# Editing an antibody Fv against an ArnR1-like winged helix-turn-helix protein

The target is an ArnR1-like winged helix-turn-helix domain-containing protein from the TACK group of archaea. Its modelled binding site spans helices and neighboring loops, mixing charged side chains with exposed hydrophobic ones.

Target sequence: MREGLPLSEKILQTLHNLCATAPNLARKSEELAQVLQLDIKEVERILDNYSQEGYVKSFVNNEGKKHYYLTGSGIIKVCALFT

Starting Fv: VH: DVQLQESGPSLVKPSQTLSLTCSVTGDSITLYYWSWIRKFPGNRLEYMGYVNSSGGATYNPSLKSRISITRDTSKNQYYLDLNSVTTEDTATYYCANSTLDYWGQGTLVTVSA VL: DIVLTQSPATLSVTPGNSVSLSCRASQSVDFVLHWYQQKSHESPRLLIKYADDLESGIPSRFRGRGRGTRFRLSINSVETEDFGMYFCQQSNFRPRTFGGGTKLEIK

All structures and outcomes here come from computational prediction and assessment of the interface, not from measurement. HC and LC mark the binder's heavy and light chains, each numbered sequentially.

At the start, HC Y32, Y33 and S98 gather around target D39, while LC F31 and Y50 lie against the helix carrying target I46. LC N92 hydrogen bonds to target L7 and S8. Salt bridges join HC D101, LC R67 and LC R96 to target R45, E53 and E42, respectively. Each mutant is built on and compared with the running best, initially this Fv.

## HC Y33R and LC R96Y

What happens when tyrosine and arginine trade places between CDR-H1 and CDR-L3?

Result: Predicted binding is much weaker. HC Y33 rests against target Q37, L38 and D39, and LC R96 pairs with target E42. Tyrosine cannot keep that salt bridge, but the mutant has no reliable modelled placement, so its new contacts are unknown.

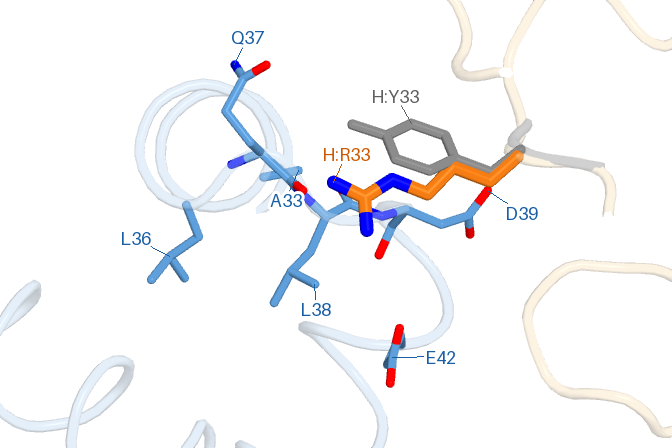
HC Y33R is overlaid on the earlier pose near target Q37, L38 and D39, with the old side chain gray, the new one orange and target residues blue. In every panel, a dashed line is a polar contact in that particular model; some don't hold up in repeat predictions, and the text doesn't count them.

## LC F31I and LC Y50W

How does the target helix respond to a smaller CDR-L1 side chain and a larger CDR-L2 ring?

Result: The calculation strongly disfavors the pair. LC F31 contacts target S8, I46, N49 and Y50, while LC Y50 meets target R45 and I46. Reshaping both may spoil the fit, although the mutant cannot be positioned with confidence.

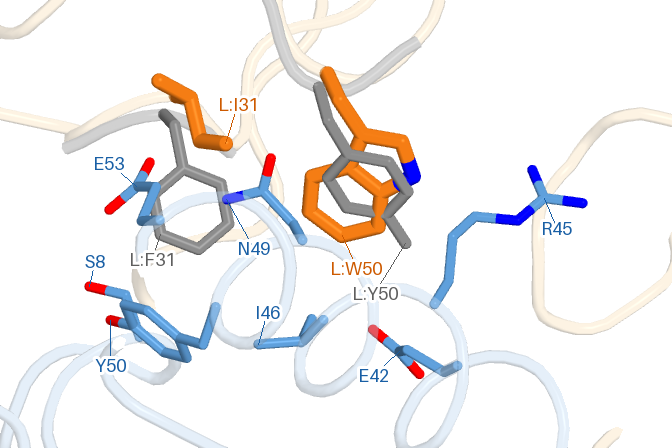
LC F31I and Y50W appear beside target R45, I46, N49 and Y50.

## LC Y50R and LC S91A

What follows from adding a charge in CDR-L2 and removing a hydroxyl in CDR-L3?

Result: This mutant is predicted to bind far more weakly. LC S91 only grazes target L7 and E42, whereas LC Y50 lies against target R45. An arginine there might repel R45, but the new complex is too uncertain to confirm this.

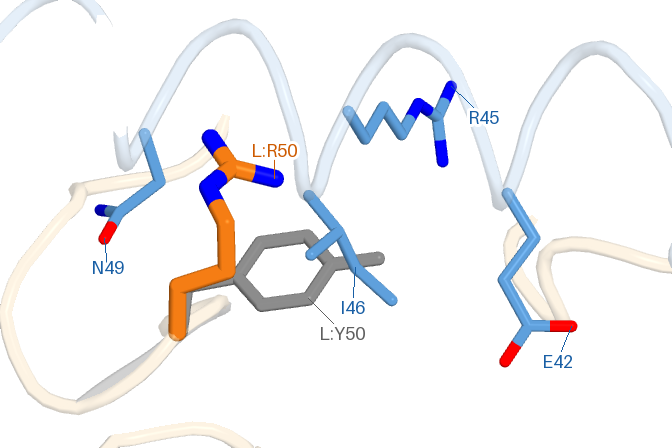
LC Y50R is overlaid on the earlier pose near target E42, R45 and I46.

## HC Y32K and LC F31Y

What if CDR-H1 exchanges a ring for lysine while the CDR-L1 ring gains a hydroxyl?

Result: The edits are expected to reduce affinity greatly. HC Y32 lies along target D39, I40 and K41, and LC F31 covers the patch around target I46. Both spots may prefer the original rings, though no dependable structure emerges to show what changes.

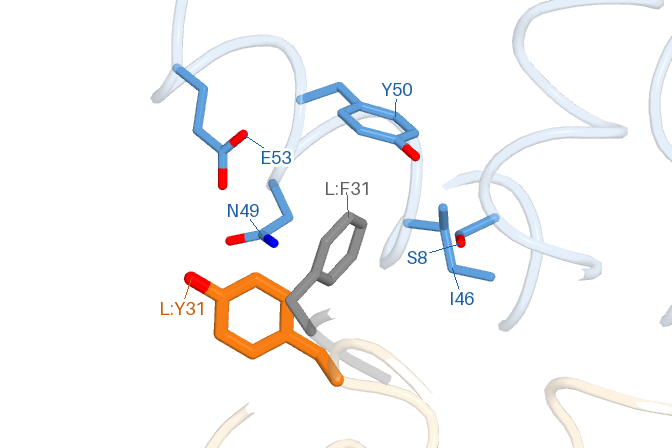
LC F31Y is shown with target S8, I46, N49 and Y50.

## LC D53K and LC F93Y

What comes of a charge reversal in CDR-L2 and an added hydroxyl in CDR-L3?

Result: Predicted binding is stronger, and both edits enter the running best. LC D53 has no lasting target contact, but the longer lysine reaches target N49 and Q52 to form hydrogen bonds. Either ring at LC 93 sits against target P6. The new bonds plausibly help, although neither edit is tested alone.

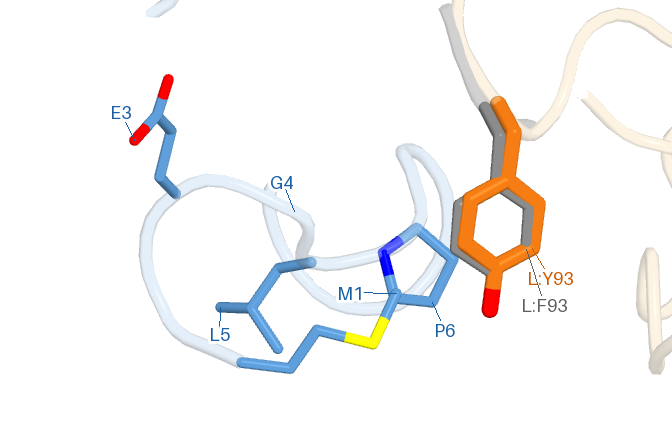
LC F93Y is shown near target G4, L5 and P6.

## HC Y50V and HC D101S

How do smaller side chains fare in CDR-H2 and CDR-H3?

Result: The mutant is predicted to bind much more weakly. HC Y50 only brushes target Q37, while HC D101 forms a salt bridge with target R45. Neither replacement keeps a stable target contact. Losing the charge pair is a likely cost, but the valine may contribute too.

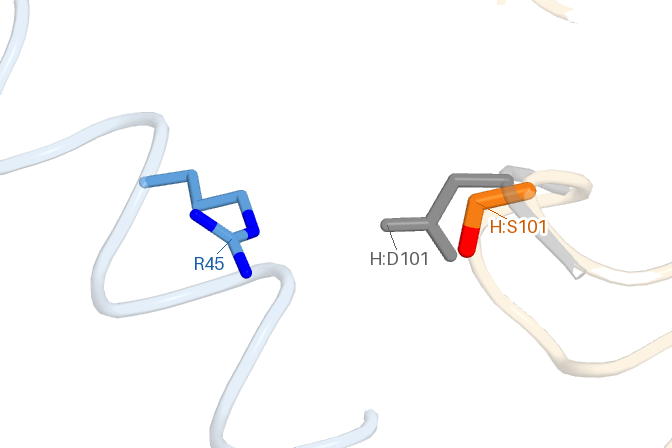
HC D101S is shown with target R45.

## HC Y33F and HC T99I

What happens when CDR-H1 and CDR-H3 each become more hydrophobic?

Result: The pair is expected to enhance affinity and is carried forward. HC F33 loses the hydrogen bond to the target L38 backbone, but keeps the ring's packing and its own backbone bond to target D39. HC I99 stays against target K41 and E42, giving up threonine's packing and hydrogen bond with target R45. Nonpolar contact with the carbon stems of these charged residues may outweigh the lost bonds.

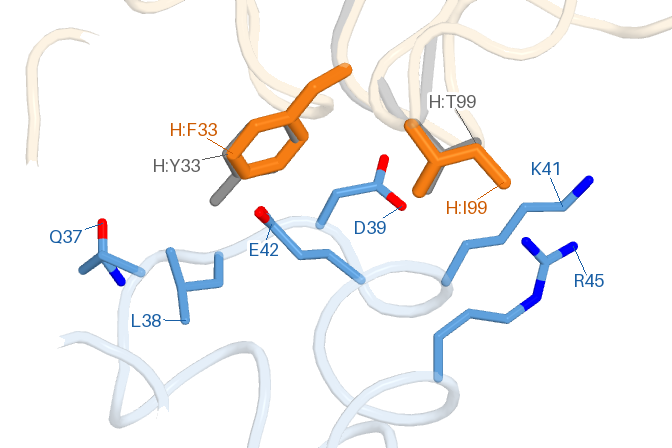
HC Y33F and T99I appear with target L38, D39, K41, E42 and R45.

## HC S53T and LC R94Y

Do peripheral edits in CDR-H2 and CDR-L3 matter?

Result: The calculation favors this mutant, which becomes the running best. HC 53 has no persistent target contact before or after, and LC Y94 loses arginine's faint touch on target L38. The contacts do not explain the gain.

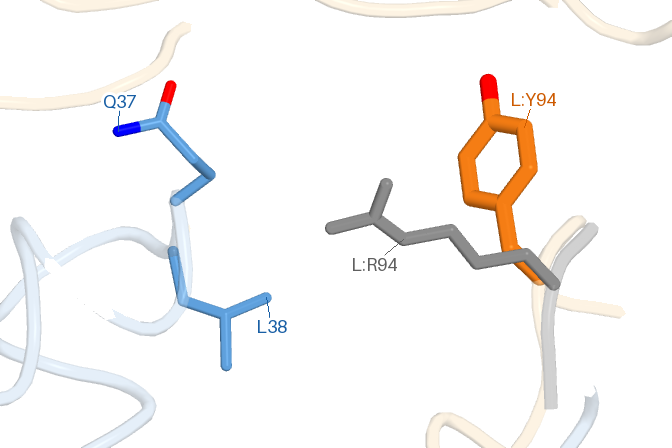
LC R94Y is shown with target Q37 and L38.

## LC Y93F and LC R96K

What do conservative swaps of a ring and a positive charge do in CDR-L3?

Result: Predicted binding is essentially unchanged, so the running best stays. LC F93 meets target P6 as tyrosine does, and LC K96 preserves the salt bridge to target E42. The ring and the charge seem to matter more than their exact form.

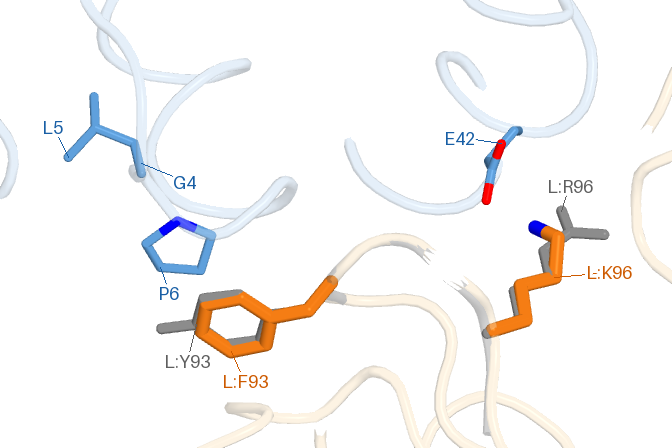
LC Y93F and R96K appear with target P6 and E42.

## HC I99N and LC S91G

How does an amide in CDR-H3 combine with glycine in CDR-L3?

Result: Predicted binding is far weaker. HC N99 lies against target R45 in place of K41 and E42. LC 91 still skims target L7 and E42, and LC Y50 gains contact with target I46. Lost hydrophobic packing or a more flexible CDR-L3 could be responsible.

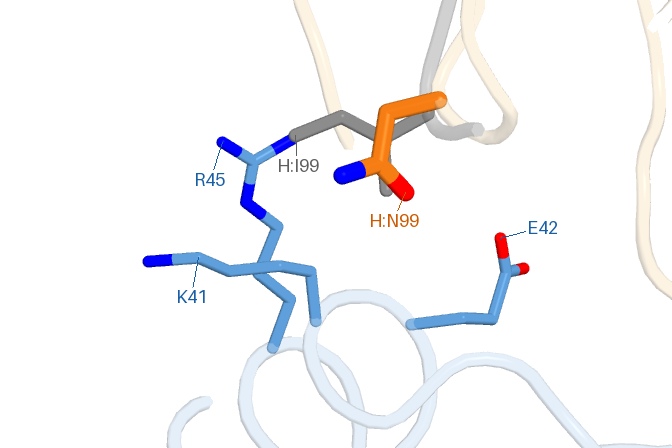
HC I99N is shown beside target K41, E42 and R45.

## LC D30E and LC Y93L

What if the CDR-L1 acid lengthens and a CDR-L3 ring becomes leucine?

Result: These edits are expected to reduce affinity sharply. LC E30 keeps the hydrogen bond to target S8 and adds one to target Y50, but loses its packing on S8 and approaches the negative target E9. LC L93 still touches target P6. Charge repulsion may be the cost, or leucine may fit proline less well than a flat ring does.

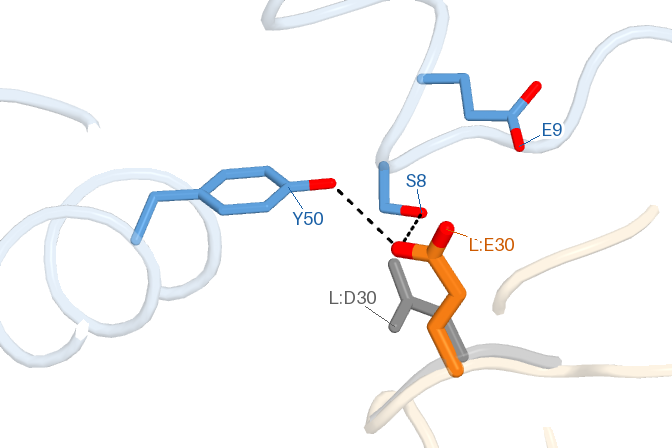
LC D30E is shown with target S8, E9 and Y50.

## HC F33S and LC F31W

What follows from removing a CDR-H1 ring while enlarging the one in CDR-L1?

Result: The calculation heavily disfavors the combination. HC S33 retains the backbone bond to target D39 but no longer packs against target L38 and D39. HC Y32, HC S98 and LC D30 also lose some packing. LC W31 adds contact with target S8 and a hydrogen bond to target E53, and HC N52 bonds to target Q37. These additions apparently cannot offset the lost packing, though tryptophan's bulk may carry its own cost.

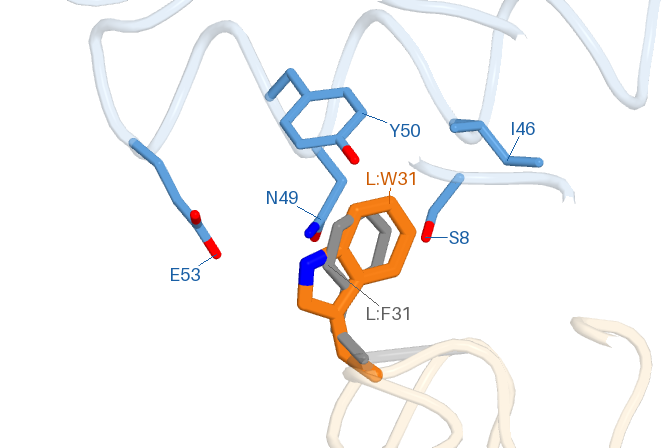
LC F31W appears with target S8, I46, N49, Y50 and E53.

## LC S91A and LC R96K

How does CDR-L3 respond to alanine and lysine together?

Result: Expected affinity is about the same, and the edits are not kept. LC A91 grazes target L7 and E42 as serine does, LC K96 holds the salt bridge to target E42, and LC Y50 gains contact with target I46. Tolerance of alanine here suggests that LC Y50R was the more damaging edit in their earlier pairing.

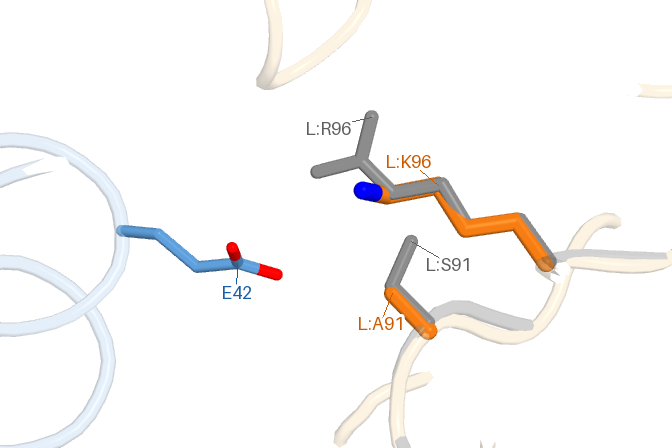
LC S91A and R96K are shown with target E42.

## LC S91V and LC Y93F

What happens when CDR-L3 takes a branched valine alongside phenylalanine?

Result: The mutant is predicted to bind more weakly. Both positions keep their contacts, while HC I99 gains packing on target R45 and LC Y50 on target I46 and N49. These contacts leave the decline unexplained, though valine might crowd its own loop.

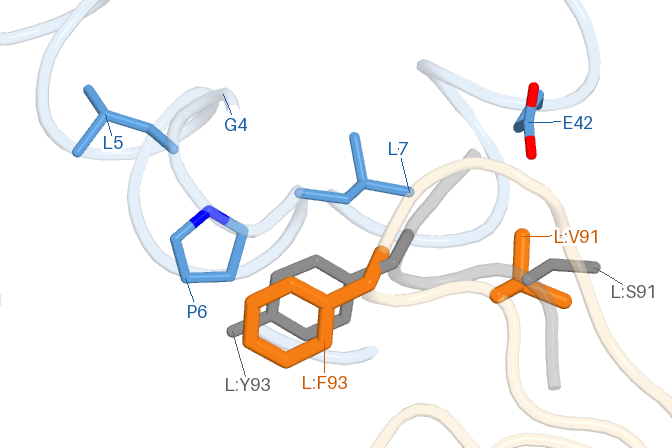
LC S91V and Y93F appear near target P6, L7 and E42.

## HC I99W and LC K53L

What do a bulky CDR-H3 ring and a nonpolar CDR-L2 residue bring?

Result: Predicted binding is much weaker. HC W99 keeps contact with target K41 but trades target E42 for D39. LC K53 only lightly touches target N49 and Q52 in the running best, and leucine loses even that. LC R67 is no longer near the like-charged target K77, but any relief may be outweighed by tryptophan's fit or the missing lysine.

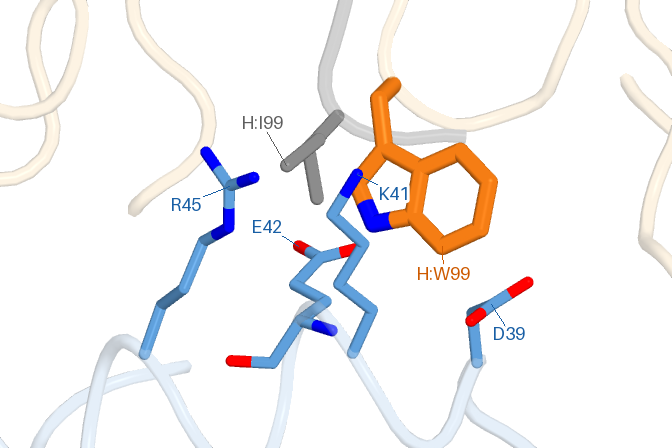
HC I99W is shown with target D39, K41, E42 and R45.

## HC F33W and LC N92S

How does a larger CDR-H1 ring pair with a shorter polar residue in CDR-L3?

Result: The pair is expected to reduce affinity. HC W33 keeps phenylalanine's contacts and adds target Q37. LC S92 retains packing on target P6 and the backbone-to-backbone bond with target L7, but loses asparagine's other hydrogen bonds to target L7 and S8. LC D30 gains a bond to target Y50 while nearing the like-charged target E9. Serine may be too short to maintain the original network.

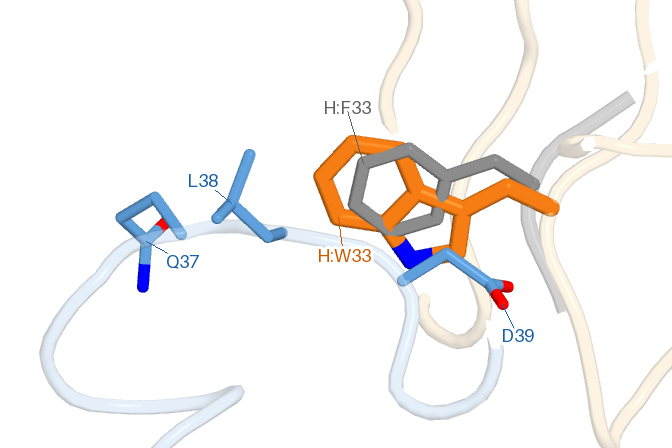
HC F33W appears beside target Q37, L38 and D39.

## HC F33L and LC N92S

What if the same serine is paired with leucine in CDR-H1?

Result: The calculation disfavors this mutant. HC L33 preserves the contacts with target L38 and D39, and HC I99 gains packing on D39, but HC Y32 and S98 lose theirs on target I40 and D39, respectively. LC S92 and D30 change as in the previous mutant. That shared pattern points toward LC N92S without isolating it.

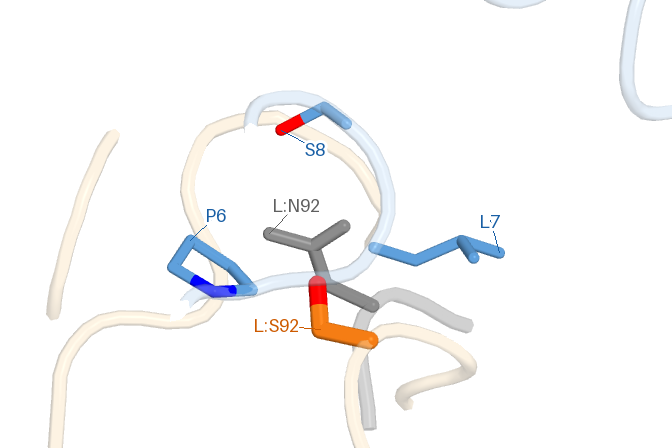
LC N92S is shown with target P6, L7 and S8.

## HC Y33F, S53T and T99I with LC D53K, F93Y and R94Y

The overall best design carries these edits. It is predicted to bind far more tightly than the starting Fv, with a confidently modelled interface.

Final Fv: VH: DVQLQESGPSLVKPSQTLSLTCSVTGDSITLYFWSWIRKFPGNRLEYMGYVNTSGGATYNPSLKSRISITRDTSKNQYYLDLNSVTTEDTATYYCANSILDYWGQGTLVTVSA VL: DIVLTQSPATLSVTPGNSVSLSCRASQSVDFVLHWYQQKSHESPRLLIKYADKLESGIPSRFRGRGRGTRFRLSINSVETEDFGMYFCQQSNYYPRTFGGGTKLEIK

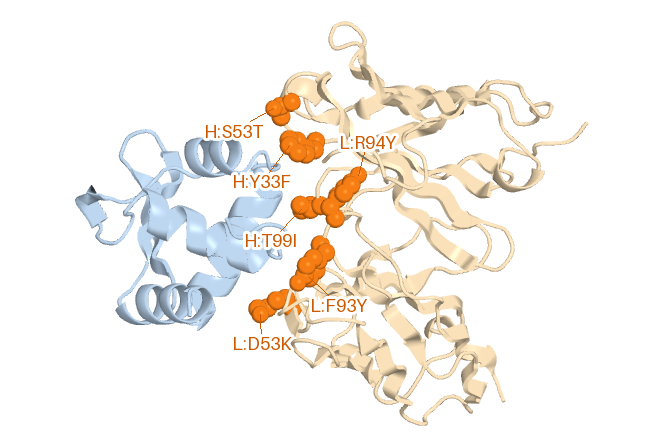
The whole complex shows the target in pale blue and the binder in pale orange, with side chains that differ from the start as orange spheres.

## What this target wants from a binder

Around target L38 to E42, the predictions favor rings at HC 32 and 33, a hydrogen-bonding serine at HC 98 and a medium-sized hydrophobic residue such as isoleucine at HC 99. Along target R45 to Y50, they favor keeping LC F31 and Y50, with lysine nearby at LC 53. Target P6 to S8 is best matched by a ring at LC 93, asparagine at LC 92 and the short acid LC D30.

The favored designs also pair charges: HC D101 with target R45, LC R67 with target E53, and arginine or lysine at LC 96 with target E42.

Because the edits come in pairs, preferences at single positions remain inferences. The predictions argue against breaking salt bridges, bringing like charges toward target E9 or R45, shrinking HC 33 or LC 92 to serine, placing asparagine or tryptophan at HC 99, and using glycine or valine at LC 91. Extra hydrogen bonds alone do not ensure stronger predicted binding, especially when existing packing is lost.